# Side-chain swaps in a nanobody against a nuclear transport factor 2 family protein

The target was a nuclear transport factor 2 family protein from Longimicrobium sp.

Target sequence: MTRILLILLALAVTAPADARAQAAAEDSVRAVVVQMFDAMRTRDSASLRSLFTADARLQTAVVRRDGTPSLTTEPVDSFVHAVGAPSEVVWDERVDAWHVRIDGPLAVATVDYSFYAGPQFSHCGIDAFQLFRGTDGWKIFQLTDTRRRTGCPVQPGSSPP

Starting nanobody, numbered sequentially along the chain: QVQLVESGGSLVQPGGSLRLSCAASGRTSLLKAMGWFRQAPGKEREFVAAIDLSIDDTNYADSAKGRFTLSRDNTKNTVYLQMNSLKPDDTAVYYCAATYGNVFLDKTTFAQYWGQGTQVTVSS

Modelled complex:
């Protein structure tokens, strides 16, 4: 009787802590992605670069106009340079939906995104992230995006004539 | 840093044709899109045509569809605008534009790099 009661109390104590640890880890992963979008909006090249591993890969997966699938690769430093280059409009990438999965030092996150050039909707797609938890926290080592102008959750407003 | 140099602007009669070119130099391997905008006297700059260099997809303003053709050479450092059936309303300074950014060049997007412009005049 007494041994069964102690076992039940131990199980009850551990369940909330496990759920909170899972939620905190997922929040930490989402924070890295949010920091990337914040760095894009503020053109903060240094903060942006710090979110990636040294050997991170950036790719774009699209279907060309002729129907041919294409997968292109870009160096992280090219993306960092593009973010830091002068522009009259803010690059504002917004999250429409999250999906996060964590297994030890690996996080996989997908983001349904809507991209705004200043106040104007530009395009939507999916960002697919892979992150590694090192001694300095979560860092992006793979990011692949898609881009489309149809089937987006945001409809472009009518332009005045 | 990227430099864009337009050429080919001229005086032509209505119904005529003209070919504009834009040569890019500098860090051109990082460019994501190139295209053309135009500005008539007293009007705002407006989008004409652009190509997404990652997917080879082209986009045209309604005023250009069916009359203008955007193309590029095999080196991807030069884009061309073939303009046919020219109208007086096509009279403008034509600007080459380019960006590194993860954005499409279109009527809603500013480019990061601009050429100096080339004058196109269509008059009888």
């Amino acid at each position: 009787m007494t041994r069964i009661l102690l076992i039940l109390l131990a199980l009850a104590v551990t369940a909330p802590a496990d759920a909170r640890a899972q939620a905190a880890a997922e929040d930490s992963v989402r924070a890295v992605v949010v920091q990337m979008f914040d760095a894009m909006r503020t053109r903060d090249s240094a903060s942006l670069r710090s979110l990636f591993t040294a050997d991170a890969r950036l790719q774009t997966a699209v279907v060309r106009r002729d129907g041919t699938p294409s997968l292109t690769t870009e160096p992280v430093d090219s993306f960092v340079h593009a973010v830091g280059a002068p522009s009259e409009v803010v690059w504002d990438e917004r999250v429409d939906a999250w999906h996060v999965r964590i297994d030890g030092p690996l996080a996989v996150a997908t983001v349904d995104y809507s991209f705004y050039a200043g106040p104007q909707f530009s395009h939507c797609g999916i960002d697919a992230f892979q992150l590694f938890r090192g001694t300095d926290g979560w860092k992006i080592f793979q990011l692949t995006d898609t881009r489309r102008r149809t089937g987006c959750p945001v409809q472009p407003g009518s332009s005045p004539p | 840093q990227v430099q864009l140099v337009e050429s080919g602007g001229s005086l032509v009669q209505p119904g005529g044709s003209l070919r504009l070119s834009c040569a890019a130099s500098g860090r051109t391997s990082l460019l994501k899109a190139m295209g053309w905008f135009r500005q008539a006297p007293g009007k705002e700059r407006e989008f004409v045509a652009a190509i997404d260099l990652s997917i080879d997809d082209t986009n045209y303003a309604d005023s250009a569809k069916g009359r203008f053709t955007l193309s590029r050479d095999n080196t991807k450092n030069t884009v061309y605008l073939q303009m046919n059936s020219l109208k007086p309303d096509d009279t403008a300074v034509y600007y080459c534009a380019a960006t590194y950014g993860n954005v499409f060049l279109d009527k809603t997007t500013f480019a990061q790099y601009w050429g100096q412009g080339t004058q196109v005049t269509v008059s009888s």

All structures and binding effects described here were computed, and none was measured.

## Design 1: I55L + D57N + Q112T

In the nanobody's CDR2, I55 rested against target V62 and R64, while D57 grazed target R65. In CDR3, Q112 hydrogen-bonded to the backbone of target A82 and leaned on target W91.

The design underperformed in silico, leaving the starting nanobody as the incumbent. No reliable pose emerged. Threonine may have been too short to replace glutamine's hydrogen bond, but no single swap could be blamed.

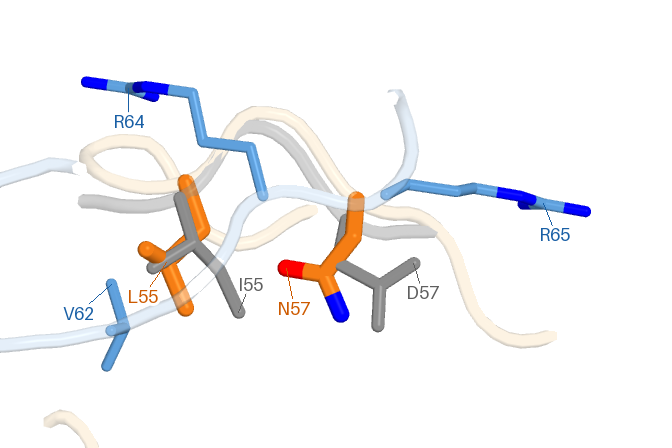
I55L and D57N overlaid on the earlier pose near target V62, R64 and R65, with old side chains gray, new ones orange and target residues blue. The close-ups each come from a single predicted structure, whose polar contacts are dashed; the text goes by what most predictions agree on, which may be fewer bonds.

## Design 2: D57G + N102G + K107A

N102 in CDR3 lay against target R147 and hydrogen-bonded to it. D57 only brushed target R65, and K107 had no consistent partner.

By the model, this design was less likely to bind, and its placement was uncertain. Two new glycines could have loosened the loops, besides removing the side chain that met R147.

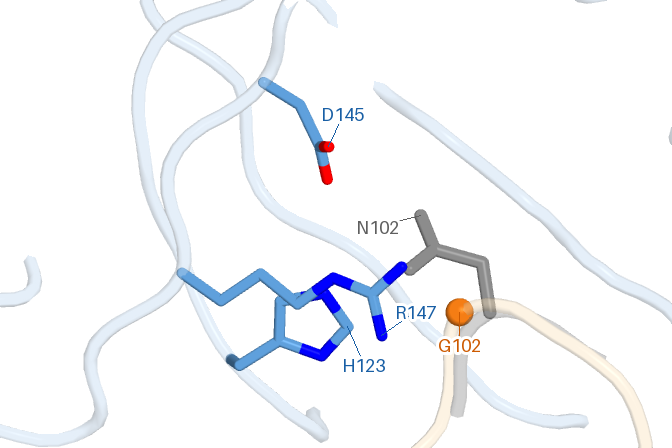
N102G beside target H123, D145 and R147.

## Design 3: T58L + T99R + G101N

T58 in CDR2 hydrogen-bonded to target R65. In CDR3, T99 skimmed target W91, and G101 lightly touched target A82 and W91.

The combination underperformed the incumbent in silico and could not be placed with confidence. Larger polar side chains may have suited the surface around W91 poorly, although T58L could also have contributed.

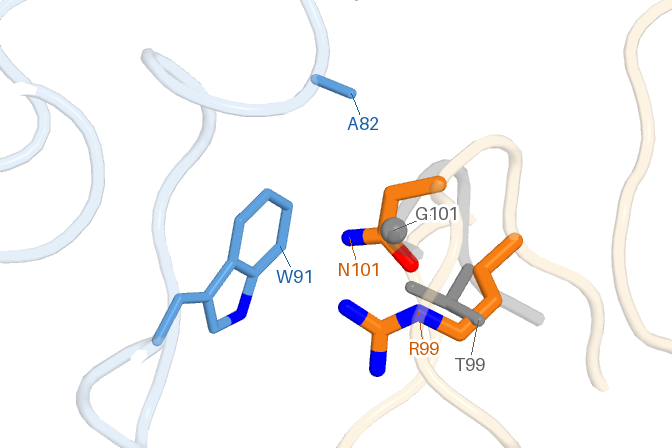
G101N and T99R near target A82 and W91.

## Design 4: S29Y + Y100L + G101A

S29 in CDR1 made no lasting contact. Y100 in CDR3 sat against target H81 and A82, while G101 just reached target A82 and W91.

This design was far more likely to bind, by the model, and became the incumbent, carrying all three swaps forward.

Y29 hydrogen-bonded to target H81, L100 settled against target A82 and W91, and A101 also met W91. The pose shifted: binder D52 formed a salt bridge with target R147, the I55 backbone hydrogen-bonded to target R64, and V103 reached target H123, while N102 eased away from R147. Leucine and alanine plausibly gave the tryptophan ring a better nonpolar partner, but their effects could not be separated from each other or from S29Y.

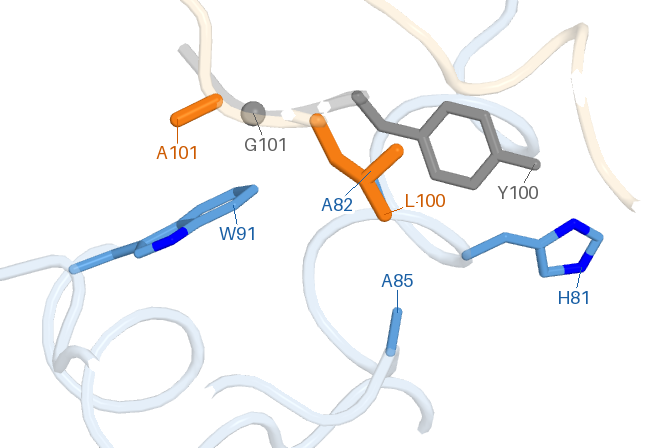
Y100L and G101A with target H81, A82, A85 and W91.

## Design 5: L30Y

L30 in CDR1 lay against S78 and H81 on a target helix. With tyrosine there, the design underperformed in silico.

Y30 kept both partners, but Y29 lost its hydrogen bond to target H81, and L100 came off target W91. The larger ring probably disturbed the fit nearby.

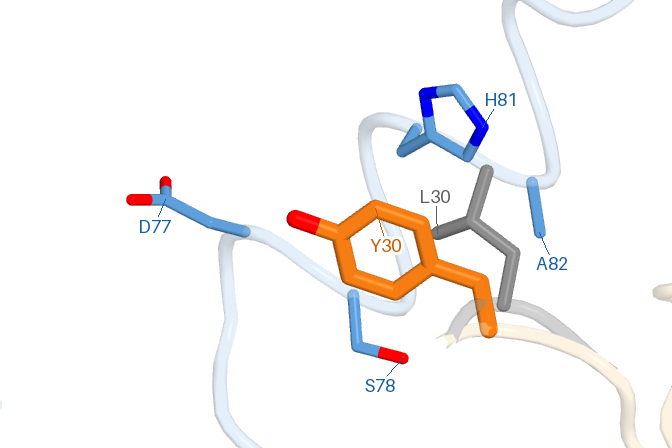
L30Y alongside target D77, S78, H81 and A82.

## Design 6: L100P

L100 covered target A82 and W91. The swap left the nanobody far less likely to bind, by the model.

P100 retained only A82. Farther along CDR3, V103 lost target H123 and F104 lost target R148, though N102 regained target R147. Proline's short reach and constrained backbone likely both uncovered W91 and reshaped the loop.

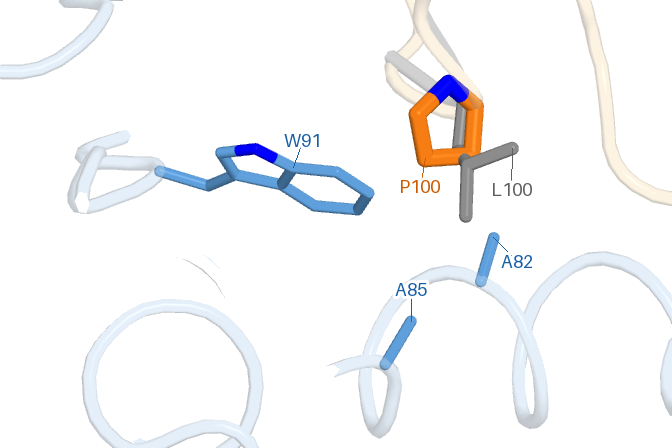
L100P next to target A82, A85 and W91.

## Design 7: L30R + D57F + F110L

L30 touched target S78 and H81. D57 now lay along target R64 and R65, hydrogen-bonding to the latter's backbone, and F110 in CDR3 grazed target A117 and Q120.

In silico, the design underperformed by a wide margin. R30 found no stable partner, F57 kept only side-by-side contact with R65, and L110 rested on A117. Binder N102 and Q112 gained hydrogen bonds to target R147 and P86, respectively, but N59 lost target R65 and L100 lost target W91. Adding a positive charge and removing a negative one may have been costly against this arginine-rich site, though no swap was isolated.

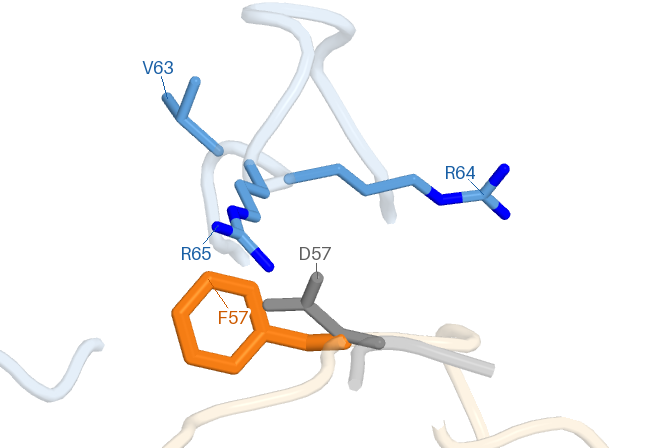
D57F beside target V63, R64 and R65.

## Design 8: F104K

F104 in CDR3 nestled among target H123, R147, R148 and R149, with its backbone hydrogen-bonded to R149.

The lysine version was far less likely to bind, by the model, and yielded no trustworthy pose. An aromatic ring can lie against the flat groups of histidine and arginine, whereas lysine presumably gave up that fit and added charge repulsion.

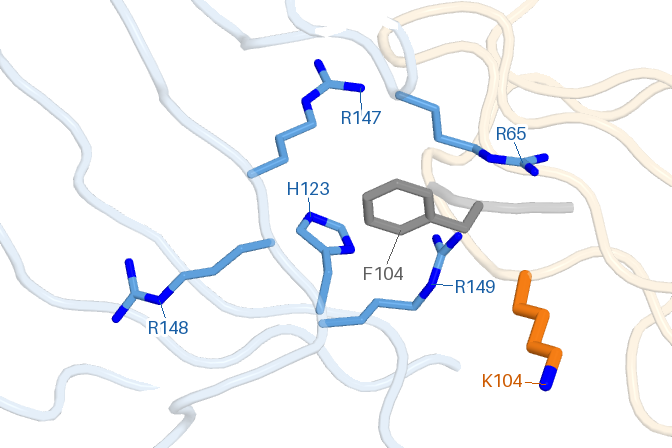
F104K among target R65, H123, R147, R148 and R149.

## Design 9: N102L

In the incumbent, N102 made only glancing contact with target T60, H123 and R147. The leucine design underperformed heavily in silico.

L102 pressed against target F79 and R147, and F110 picked up target V89. However, Y29 lost its bond to target H81, L100 lost target W91, and F104 lost target R148. Accommodating leucine may have pulled the loops out of position, so more local contact need not mean a better interface.

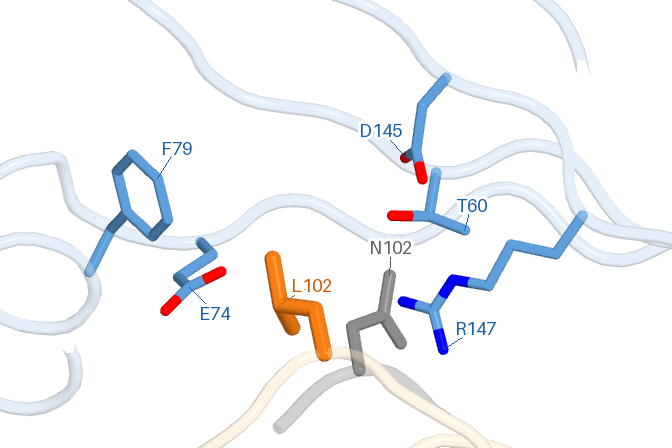
N102L with target T60, E74, F79, D145 and R147.

## Design 10: I55V

I55 fitted against target V62, R64 and S70, and its backbone hydrogen-bonded to R64. Trimming it to valine made the nanobody less likely to bind, by the model.

V55 touched only R64, without the hydrogen bond. A new bond from the T58 backbone to target R65 and contact between F110 and target V89 did not compensate. Isoleucine's extra carbon apparently helped span these target strands.

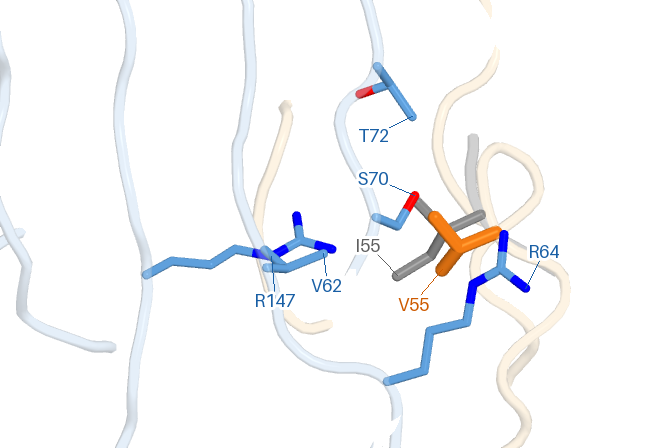
I55V near target V62, R64, S70, T72 and R147.

## Design 11: D57W

D57 ran alongside target R64 and R65 and bonded to the R65 backbone. Tryptophan here underperformed in silico.

W57 lay on R65 alone, without that bond. Binder N59 lost target R65, V103 lost target H123, and F104 lost target R147, which N102 now touched. A small, acidic hydrogen-bond acceptor probably suited the arginine pair better than a bulky ring.

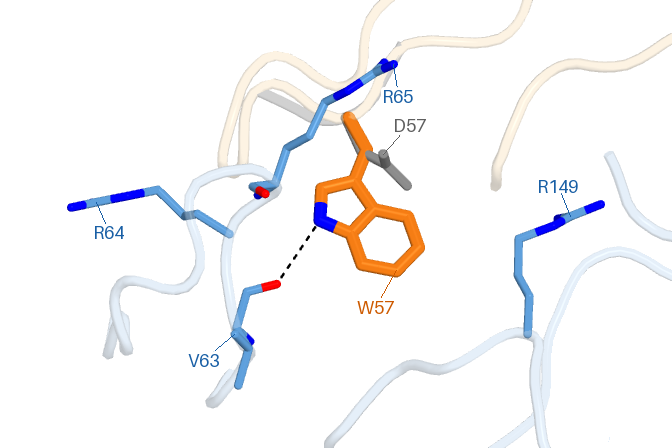
D57W near target V63, R64, R65 and R149, with the old binder overlaid on the new pose.

## Design 12: L30I + I55L + N59Q

L30 contacted target S78 and H81, and I55 spanned target V62, R64 and S70. N59 in CDR2 touched target R65 and hydrogen-bonded to it.

By the model, the result was less likely to bind than the incumbent. In a shifted pose, I30 kept its partners, L55 held only V62, and Q59 merely brushed target R149. Binder Y29 and D57 lost their hydrogen bonds, and D57 also left target R64. Each swap preserved chemical character, suggesting that branching or length mattered at one or more of these positions.

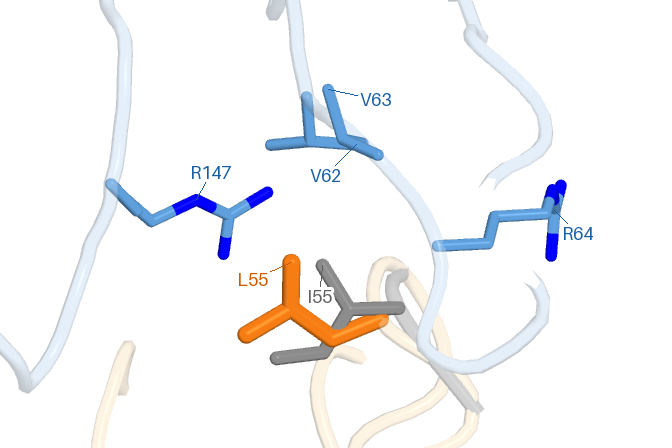
I55L near target V62, V63, R64 and R147, with the old binder superimposed on the new pose.

## Design 13: Y113V

Y113, at the end of CDR3, lightly touched target A85 and P86. The valine design underperformed in silico.

V113 had no persistent contact. Binder R45 formed a salt bridge with target E88, F110 also reached E88, and N102 hydrogen-bonded to target T60. Meanwhile, binder Y29, D57 and N59 lost interactions with target H81, R64 and R65, respectively. The local contacts did not explain the outcome, though tyrosine may have supported the loop's shape.

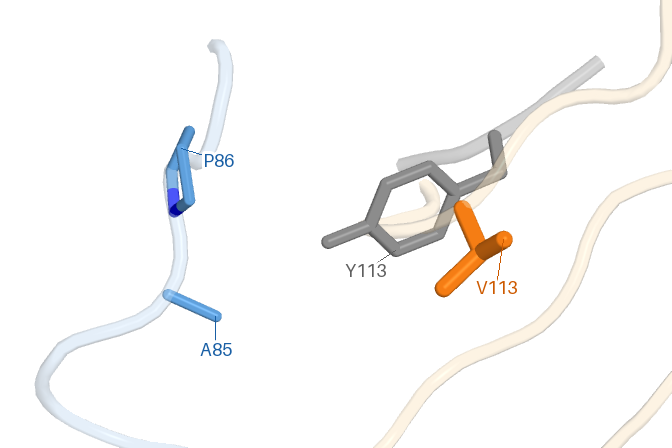
Y113V beside target A85 and P86.

## Design 14: K107N

K107 in CDR3 had no regular partner on the target. With asparagine, the design outperformed the incumbent in silico and replaced it, so K107N was carried forward.

N107 rested against target Q120, while F104 gave up target R148. The gain could have come from the new contact, from removing a positive charge against an arginine-rich site, or from both.

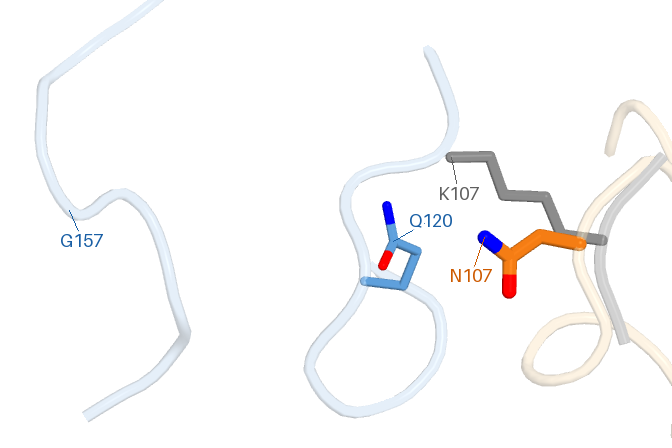
K107N with target Q120 and G157.

## Design 15: F104Y

F104 now lay against target H123, R147 and R149. The tyrosine design was about as likely to bind, by the model, and the incumbent stayed.

Y104 kept those partners and added a hydrogen bond to the R147 backbone. The ring seemed to be what mattered, with the bond perhaps only repaying the cost of taking a hydroxyl out of water.

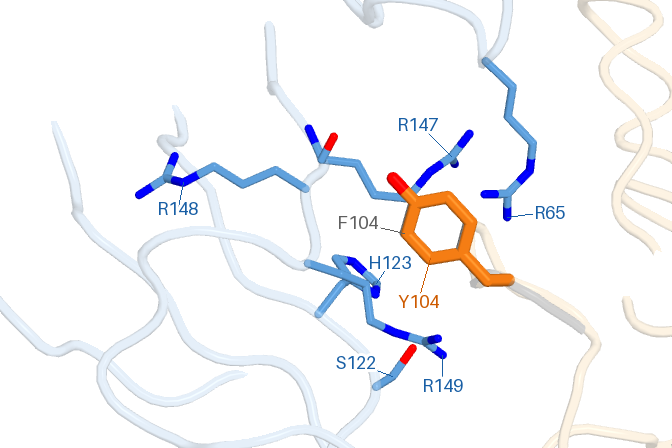
F104Y among target R65, S122, H123, R147, R148 and R149.

## Design 16: T58Q

T58 hydrogen-bonded through its own backbone to target R65. Glutamine roughly matched it in silico and was not kept.

Q58 only grazed R65. The lost bond apparently mattered little, possibly because binder D57 and N59 also served that arginine.

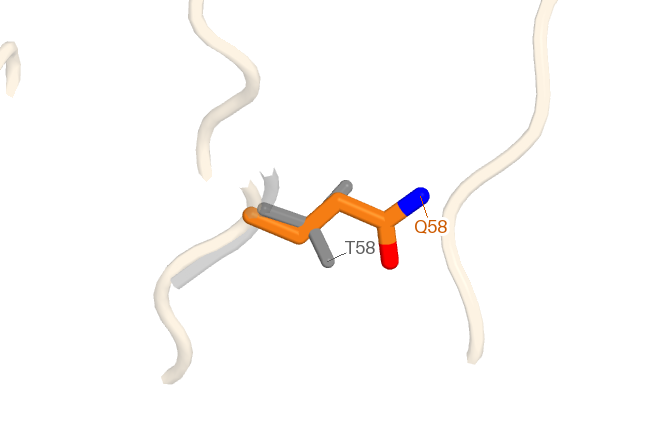
T58Q, with no target residue close enough to be drawn.

## The best design and what the predictions favored

The best design was Design 14, carrying S29Y + Y100L + G101A + K107N. By the model, it was far more likely to bind than the starting nanobody, and its interface was predicted with confidence.

Final sequence: QVQLVESGGSLVQPGGSLRLSCAASGRTYLLKAMGWFRQAPGKEREFVAAIDLSIDDTNYADSAKGRFTLSRDNTKNTVYLQMNSLKPDDTAVYYCAATLANVFLDNTTFAQYWGQGTQVTVSS

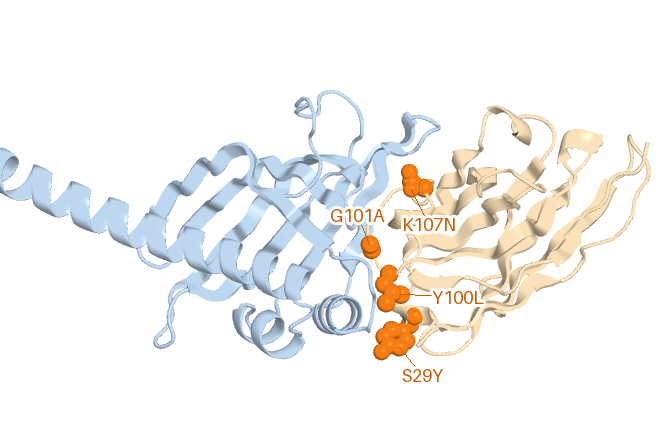
The whole final complex, with the target pale blue, the binder pale orange and side chains that differ from the start as orange spheres.

Around target A82, W91 and F115, the predictions favored aliphatic side chains, supplied by binder L100, A101 and V103. L100 and A101 arrived together with Y29, whose hydrogen bond was not among the final contacts. Along the target helix, binder R27 bonded to H81, and leucine was preferred to tyrosine at binder position 30.

Facing the target's arginines, the favored pattern combined an aromatic ring with acids: phenylalanine or tyrosine at binder position 104, salt bridges from D52 to target R147 and D106 to target R149, and D57 with neutral N59 at target R65. Binder I55 fitted the adjacent strands, and K32 paired with target E74. Near target Q120, asparagine beat lysine at binder position 107, alongside contacts from T109 and F110.

The predictions disfavored lysine at binder position 104, proline at 100, tryptophan at 57 and valine at 55. They also argued for keeping N102, whose backbone finally bonded to target H123, and Y113: both had looked marginal at the interface, yet replacing either lowered predicted binding.